# Shaping a nanobody against the growth inhibitor PemK

The nanobody in this tutorial covers a patch of strands and adjoining loops on PemK, a growth inhibitor from Corynebacterium. The surface mixes nonpolar side chains with acidic and basic ones. Nothing here is measured experimentally; all structures and binding effects are computational predictions.

The target sequence is: MPRNIYYAPDMDGNAEPGEVVWVTMPSHPPRQRSMLVVGRERNEVLGLLISPESEHANDERWLGIGAGEWHESGKPCWVRLDKTLIVPESDLHRSGTIIPPRRFERVANRLRDRFDWG

The starting nanobody is: EVQLLESGGGEVQPGGSLRLSCAASGFTVSSYMMSWYRQAPGKQREWVSVITSTGITYYAESVKGRFTISRDNAKNTLYLQMSSLRAEDTAVYYCAKSVLISHPPDPERVDYWGQGTLVTVKP

Predicted structure:
Amino acid sequence: MPRNIYYAPDMDGNAEPGEVVWVTMPSHPPRQRSMLVVGRERNEVLGLLISPESEHANDERWLGIGAGEWHESGKPCWVRLDKTLIVPESDLHRSGTIIPPRRFERVANRLRDRFDWG
Amino acid sequence: EVQLLESGGGEVQPGGSLRLSCAASGFTVSSYMMSWYRQAPGKQREWVSVITSTGITYYAESVKGRFTISRDNAKNTLYLQMSSLRAEDTAVYYCAKSVLISHPPDPERVDYWGQGTLVTVKP
């Protein structure tokens, strides 16, 4: 199934590509994590996990998106490209955080070039 | 307390059909991502299919077109209809409950597993 990716944040409606959202991960203990929205399937949101771990700088499965409001640490962050989270929209926590369009397009281009996105 | 009880496994000839059931208690099936996994002897547990809380279904390529996942919300039960069974489908089949899923599938995302039901497709 082709997955098309376009920058389209819409703060009046549902979470759309370009928005950063928070989800509770079922880890031990449960942790709230941020993810970058990259797509939707009806009421399910497709997202990429955001992480501040600097070791990701040397890992092709991750792409740097810099520092911003997408992580409480304020540190430079990376998004995970090779694993897409699928989360019901009702389980998301939204604060209105949006990644700048140029940084989003870097993510989108990498997904298209290396991970079979459309 | 969450429980998942699989049933419906058994022996079948190649090309045959079986329907697996997973009776759930302690939660509402339609509120979660519900999956089937399977594990052949000596192999890693592998994902088979998922039905999401919103009703979208996904299948592993090896079973697409042959298996159908469904649920009955009134009975709080998950199903796997298997047809055109092959020897390679021989495995213990597990029902699984998750809050979220990933692509590719990750068993680490499963919150609760059932006990499993054995499906044997004769050679």
């Amino acid at each position: 199934m082709p997955r098309n990716i376009y920058y389209a944040p819409d703060m009046d409606g549902n979470a759309e590509p370009g928005e950063v959202v928070w989800v509770t991960m079922p880890s031990h203990p449960p942790r709230q994590r941020s993810m970058l929205v990259v797509g939707r399937e009806r009421n399910e949101v497709l997202g990429l996990l955001i992480s501040p771990e600097s070791e990701h700088a040397n890992d092709e499965r991750w792409l740097g998106i810099g520092a911003g409001e997408w992580h409480e640490s304020g540190k430079p962050c990376w998004v995970r490209l090779d694993k897409t989270l699928i989360v019901p929209e009702s389980d998301l926590h939204r604060s209105g955080t949006i990644i700048p369009p140029r940084r989003f397009e870097r993510v989108a281009n990498r997904l298209r070039d290396r991970f079979d996105w459309g | 307390e969450v429980q998942l009880l699989e049933s419906g496994g058994g022996e079948v000839q190649p090309g045959g059909s079986l329907r697996l059931s997973c009776a759930a208690s302690g939660f509402t099936v339609s509120s979660y991502m519900m999956s089937w996994y399977r594990q052949a002897p000596g192999k890693q547990r592998e994902w088979v299919s998922v039905i999401t809380s919103t009703g979208i279904t996904y299948y592993a390529e090896s079973v697409k077109g042959r298996f159908t996942i469904s649920r009955d919300n009134a009975k709080n039960t998950l199903y796997l209809q298997m047809s055109s069974l092959r020897a390679e489908d021989t495995a213990v089949y597990y029902c699984a409950k998750s809050v979220l899923i990933s692509h590719p599938p990750d068993p680490e995302r499963v919150d609760y597993w059932g006990q499993g039901t054995l499906v044997t497709v004769k050679p």

Residues are numbered sequentially along each chain, without an antibody numbering scheme. Each design makes one substitution in the incumbent, the best design so far.

## 1. S to K at position 102

The binder's S102, in the CDR3 loop, rests against target K83. Does lysine here make a better binder?

No, it is predicted to be far poorer. No reliable bound arrangement emerges, possibly because a long, positive side chain crowds and repels the target's lysine.

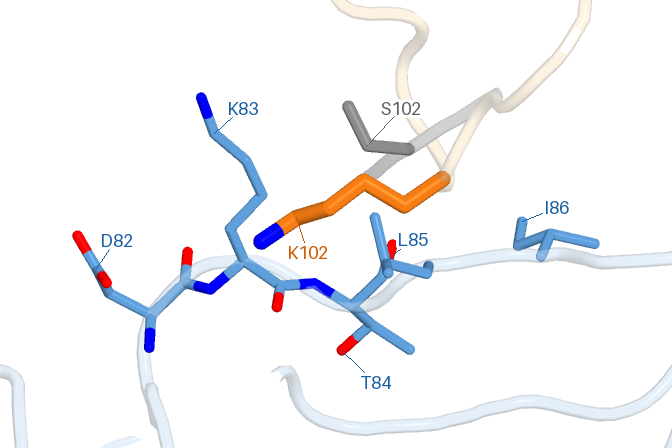
S to K at position 102 is overlaid on the earlier pose beside target residues D82 to I86, with the old side chain gray, the new one orange and the target blue. Each close-up shows one of several predicted models, with close polar atoms joined by dashes; the description keeps to bonds found in a majority of the models.

## 2. I to D at position 56

In CDR2, I56 lies against target E41 and R42. What is the net effect of aspartate here?

The prediction is a large loss in binding, with no dependable placement on the target. Aspartate probably gives up nonpolar packing while bringing negative charge near target E41.

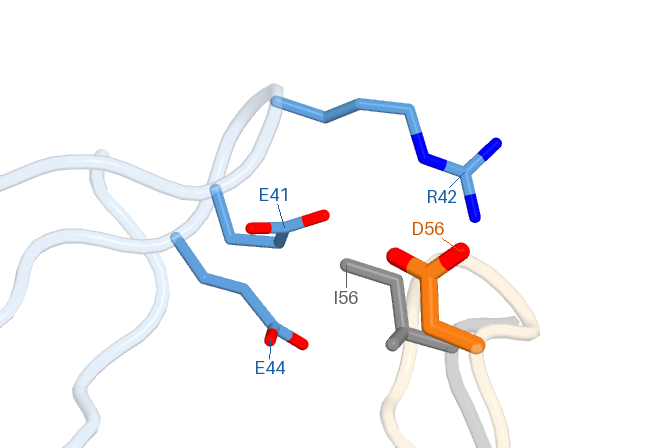
I to D at position 56 is overlaid on the earlier pose near target E41, R42 and E44.

## 3. H to F at position 103

H103 in CDR3 shares a backbone hydrogen bond with target T84. Does phenylalanine leave the target more firmly bound?

Yes, far more firmly in the model, and this design becomes the incumbent. F103 keeps the bond and adds packing against target M1 and I86, which likely suit its nonpolar ring. Elsewhere, CDR2 gains contacts, while the binder's L100 and P104 lose theirs with target V87 and K83, respectively.

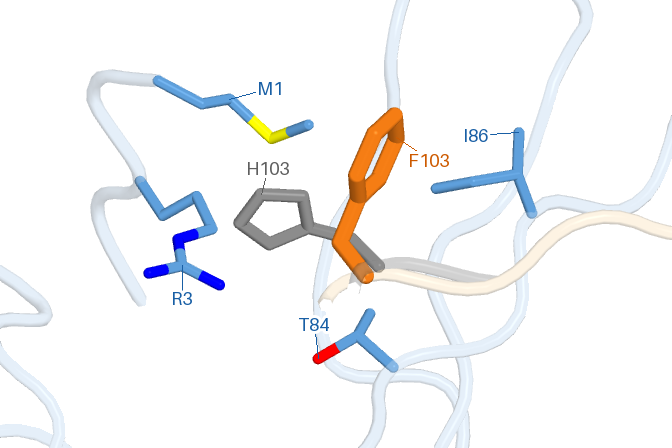
H to F at position 103 is shown with target M1, R3, T84 and I86.

## 4. I to L at position 101

I101 in CDR3 packs against target I86, and their backbones are hydrogen-bonded. Is the leucine variant a stronger binder?

No, it is predicted to be weaker. Both interactions survive, so the contacts do not explain the loss. Isoleucine branches next to the backbone, which may favor an extended, strand-like shape.

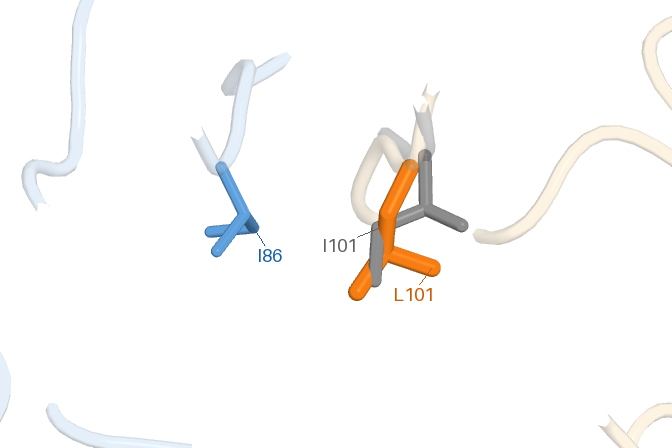
I to L at position 101 is shown with target I86.

## 5. T to S at position 54

T54 in CDR2 hydrogen-bonds to target N43 and E44 and packs against both, as well as P88. Is serine an upgrade?

Yes, it is a predicted upgrade and is carried forward. S54 still engages target E44 and trades the N43 and P88 contacts for backbone hydrogen bonds to R42 and E44. Among other shifts, the binder's M33 and Y58 gain packing against target I86. Losing a methyl group may let the loop settle more comfortably.

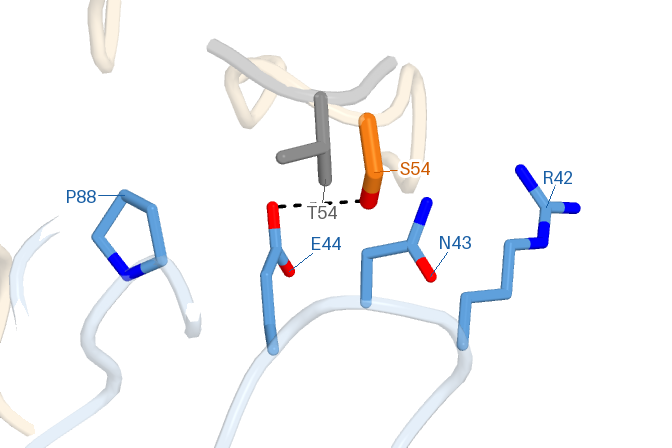
T to S at position 54 is shown with target R42, N43, E44 and P88.

## 6. Y to N at position 58

Y58 in CDR2 leans on target M1 and I86. If only improved binders are worth making, does asparagine qualify?

It does not; computed binding falls sharply. N58 merely grazes target M1, and is probably too short and polar to cover this nonpolar patch.

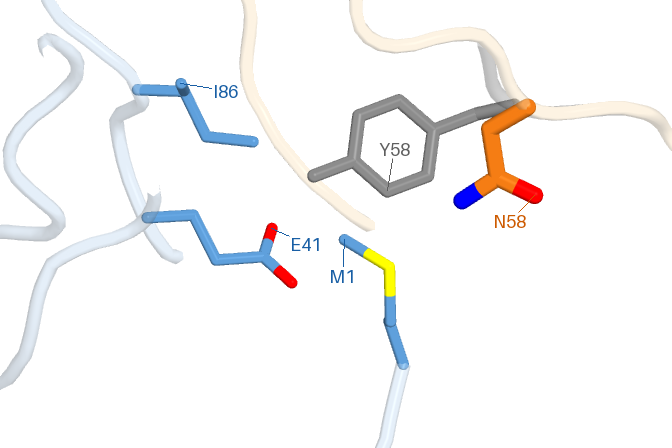
Y to N at position 58 is shown with target M1, E41 and I86.

## 7. T to N at position 52

T52 in CDR2 sits against target E44 and hydrogen-bonds to it. Is the asparagine version a better binder?

No, it is expected to be far poorer, and its bound position is uncertain. Asparagine can also donate hydrogen bonds, so the reach and shape of threonine may be what matters.

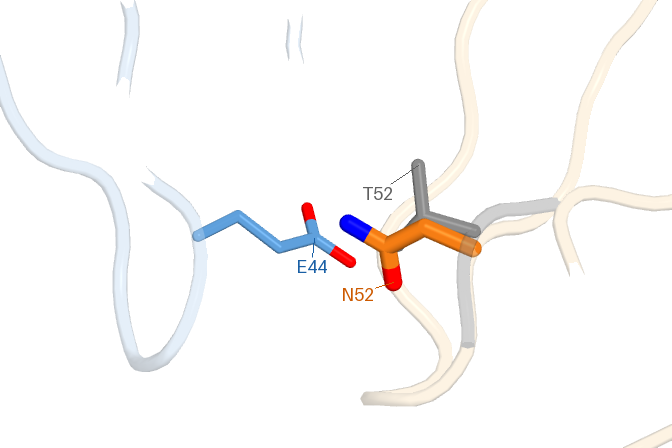
T to N at position 52 is overlaid on the earlier pose near target E44.

## 8. T to Y at position 52

The incumbent retains T52 and its hydrogen bond to target E44. What is the net effect of tyrosine?

Modelled binding suffers a large loss, and no convincing complex forms. Tyrosine carries its hydroxyl at the end of a bulky ring. Together with design 7, this suggests a site that wants a hydroxyl close to the backbone.

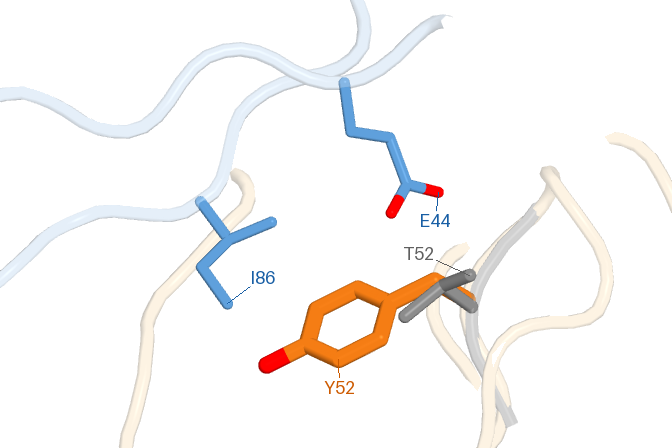
T to Y at position 52 is overlaid on the earlier pose near target E44 and I86.

## 9. I to L at position 101

With S54 now in the binder, I101 still packs against target I86 and pairs with its backbone. Does leucine hold the target more firmly in this setting?

No, the predicted hold is less firm. Both contacts again persist, leaving the cause unclear, but the preference for isoleucine appears in both backgrounds.

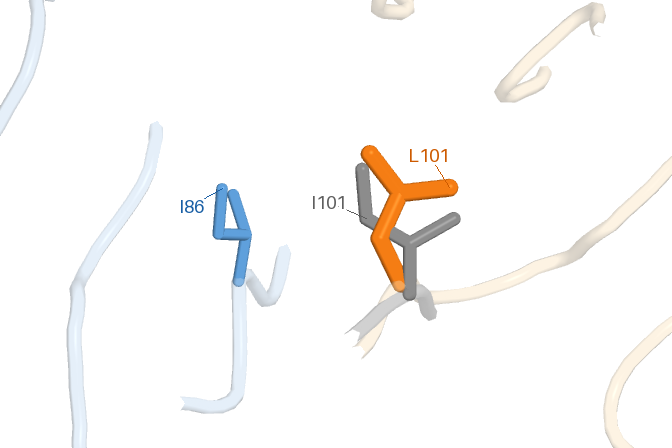
I to L at position 101 is shown beside target I86.

## 10. I to V at position 101

Valine is one carbon smaller than the binder's I101, the partner of target I86. Is this variant stronger?

No, it is predicted to bind about as well, so the incumbent stays. V101 preserves the packing and the backbone bond. Valine branches as isoleucine does, supporting the idea that this shape matters.

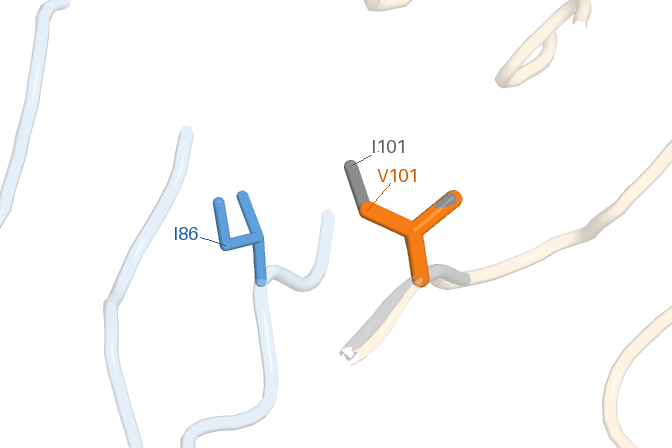
I to V at position 101 is shown with target I86.

## 11. D to P at position 111

D111, near the end of CDR3, only brushes target P26. Is proline an upgrade?

No, it is a steep downgrade in computed binding. P111 makes no lasting target contact, but so small a change hardly explains the result. Proline restricts the backbone and may distort the loop.

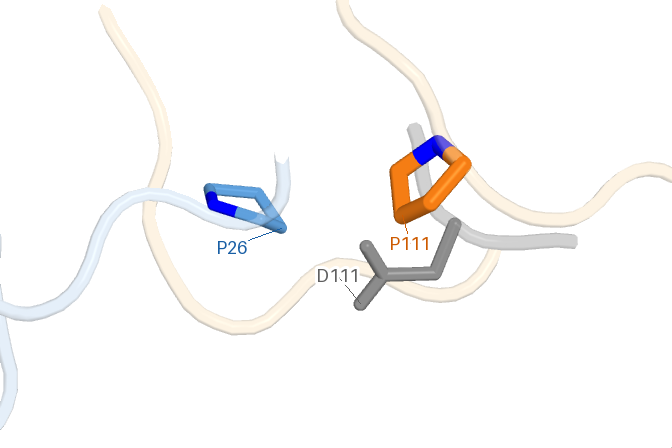
D to P at position 111 is shown with target P26.

## 12. F to I at position 103

The binder's F103 touches target M1 and I86 and bonds to the backbone of T84. Does isoleucine qualify as an improvement?

It does not; predicted binding goes down. I103 retains the contacts with target T84 and I86, but both it and the binder's Y58 lose target M1. The aromatic ring probably spans this patch better.

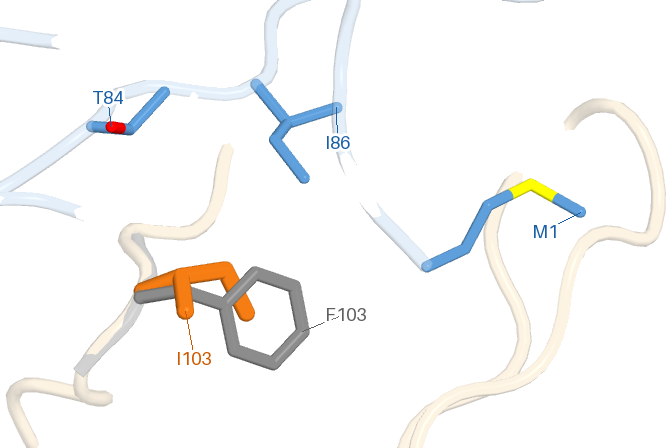
F to I at position 103 is shown with target M1, T84 and I86.

## 13. D to G at position 106

D106 in CDR3 forms a salt bridge with target K83. Does glycine make a better binder?

No, the model finds it far poorer. G106 has no stable contact with the target, and the binder's E108 pairs with target K83 instead. That replacement apparently falls short, and glycine may also loosen the loop.

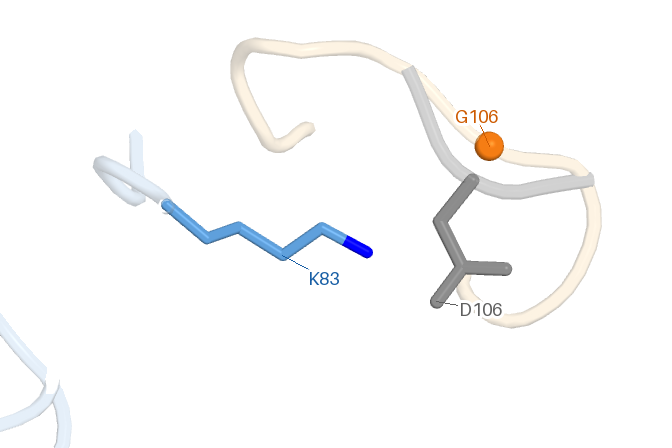
D to G at position 106 is shown with target K83.

## 14. I to F at position 101

The binder's I101 meets target I86 through both packing and a backbone bond. What is the net effect of phenylalanine?

It brings a net loss in predicted binding. F101 keeps only the bond, the binder's S54 loses its backbone bonds to the target, and its R109 comes near the like-charged target K83. The ring may fit poorly enough to shift both loops.

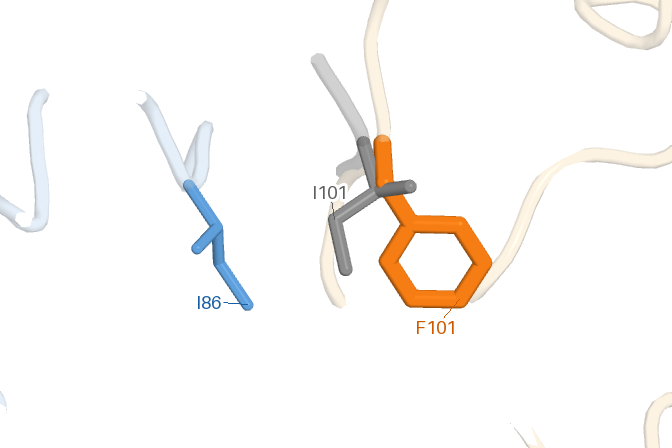
I to F at position 101 is shown with target I86.

## 15. L to Q at position 100

L100 in CDR3 nestles among target M25, P26 and V87. Does glutamine leave the target more firmly bound?

No, less firmly, according to the prediction. Q100 hydrogen-bonds to the backbone of target T24 but packs only against V87, and the binder's R109 again approaches target K83. The new bond probably cannot repay the lost nonpolar contact.

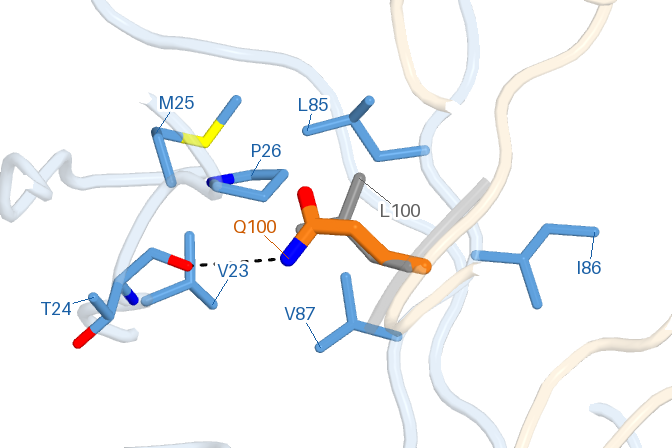
L to Q at position 100 is shown with target T24, M25, P26, V87 and their neighbors.

## 16. R to V at position 109

R109 in CDR3 rests on target M25. Is the valine variant a stronger binder?

Yes, it is predicted to be stronger and becomes the incumbent. V109 just skims target P26, while the binder's D106 adds packing against target K83 and its L100 loses target M25. Removing a positive charge that can stray near target K83 may explain the gain.

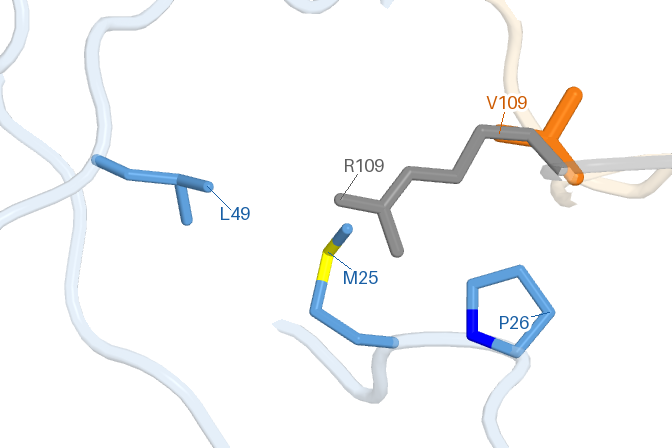
R to V at position 109 is shown with target M25, P26 and L49.

## 17. I to M at position 56

The binder's I56 still contacts target E41 and R42. Is methionine an upgrade?

No, it is a sideways move in modelled binding, and isoleucine stays. M56 packs against target R42 alone. Set beside design 2, this suggests that nonpolar character matters more here than exact shape.

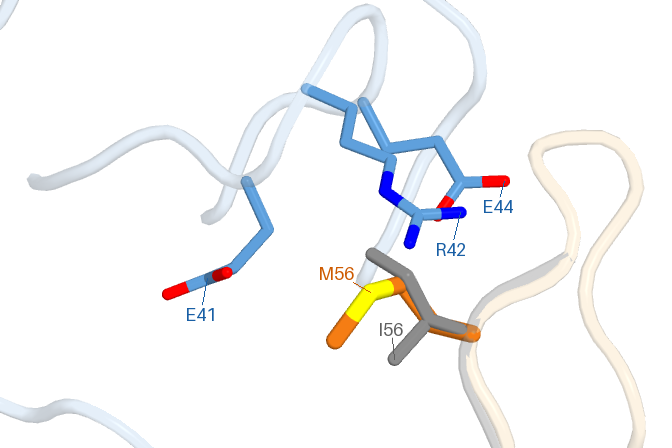
I to M at position 56 is shown with target E41, R42 and E44.

## 18. P to H at position 104

P104 in CDR3 lies against target K83. Does histidine qualify as an improvement?

It does not; expected binding drops greatly, and the nanobody cannot be placed with confidence. Proline may hold the loop in a turn that the larger, less constrained histidine fails to maintain.

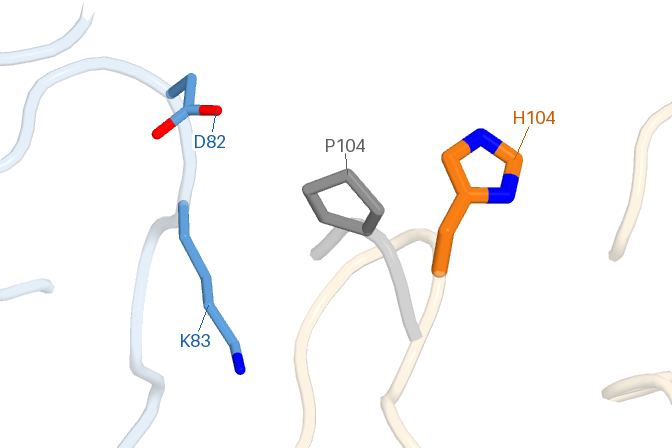
P to H at position 104 is overlaid on the earlier pose near target D82 and K83.

## What PemK wants from a binder

The best overall is design 16, which combines H to F at position 103, T to S at position 54 and R to V at position 109. It is predicted to bind far better than the start, with a confidently modelled interface.

Its sequence is: EVQLLESGGGEVQPGGSLRLSCAASGFTVSSYMMSWYRQAPGKQREWVSVITSSGITYYAESVKGRFTISRDNAKNTLYLQMSSLRAEDTAVYYCAKSVLISFPPDPEVVDYWGQGTLVTVKP

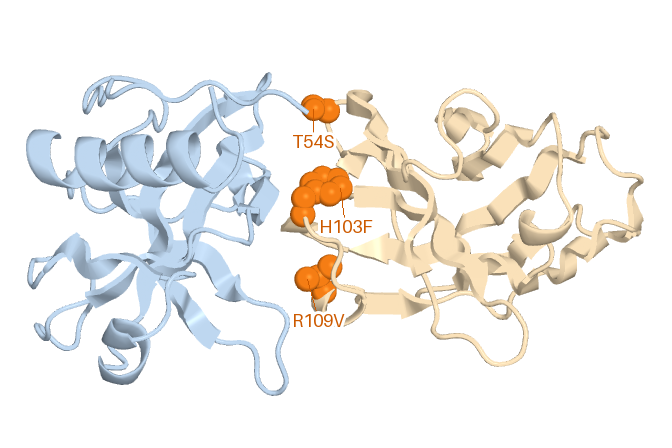
The whole final complex shows the target in pale blue and the binder in pale orange, with side chains that differ from the start as orange spheres.

The predictions favor a CDR3 whose backbone pairs with target I86 and T84 through positions 101 and 103. Position 101 prefers isoleucine or valine to leucine or phenylalanine. Aromatic rings at binder positions 103 and 58 suit the patch around target M1 and I86, and nonpolar leucine at 100 suits target V87.

Around target K83, they favor the binder's small S102, rigid P104 and acidic D106, with valine preferred to arginine at 109. Around target E44, they favor compact hydroxyl side chains, T52 and S54, with a nonpolar residue at binder position 56 against target R42.

The changes to avoid, by these predictions, are positive charge near target K83, aspartate at 56, larger side chains at 52, and polar amides at 58 or 100. Substitutions likely to disturb the shape of CDR3 also fare badly: removing proline at 104, or introducing glycine at 106 or proline at 111.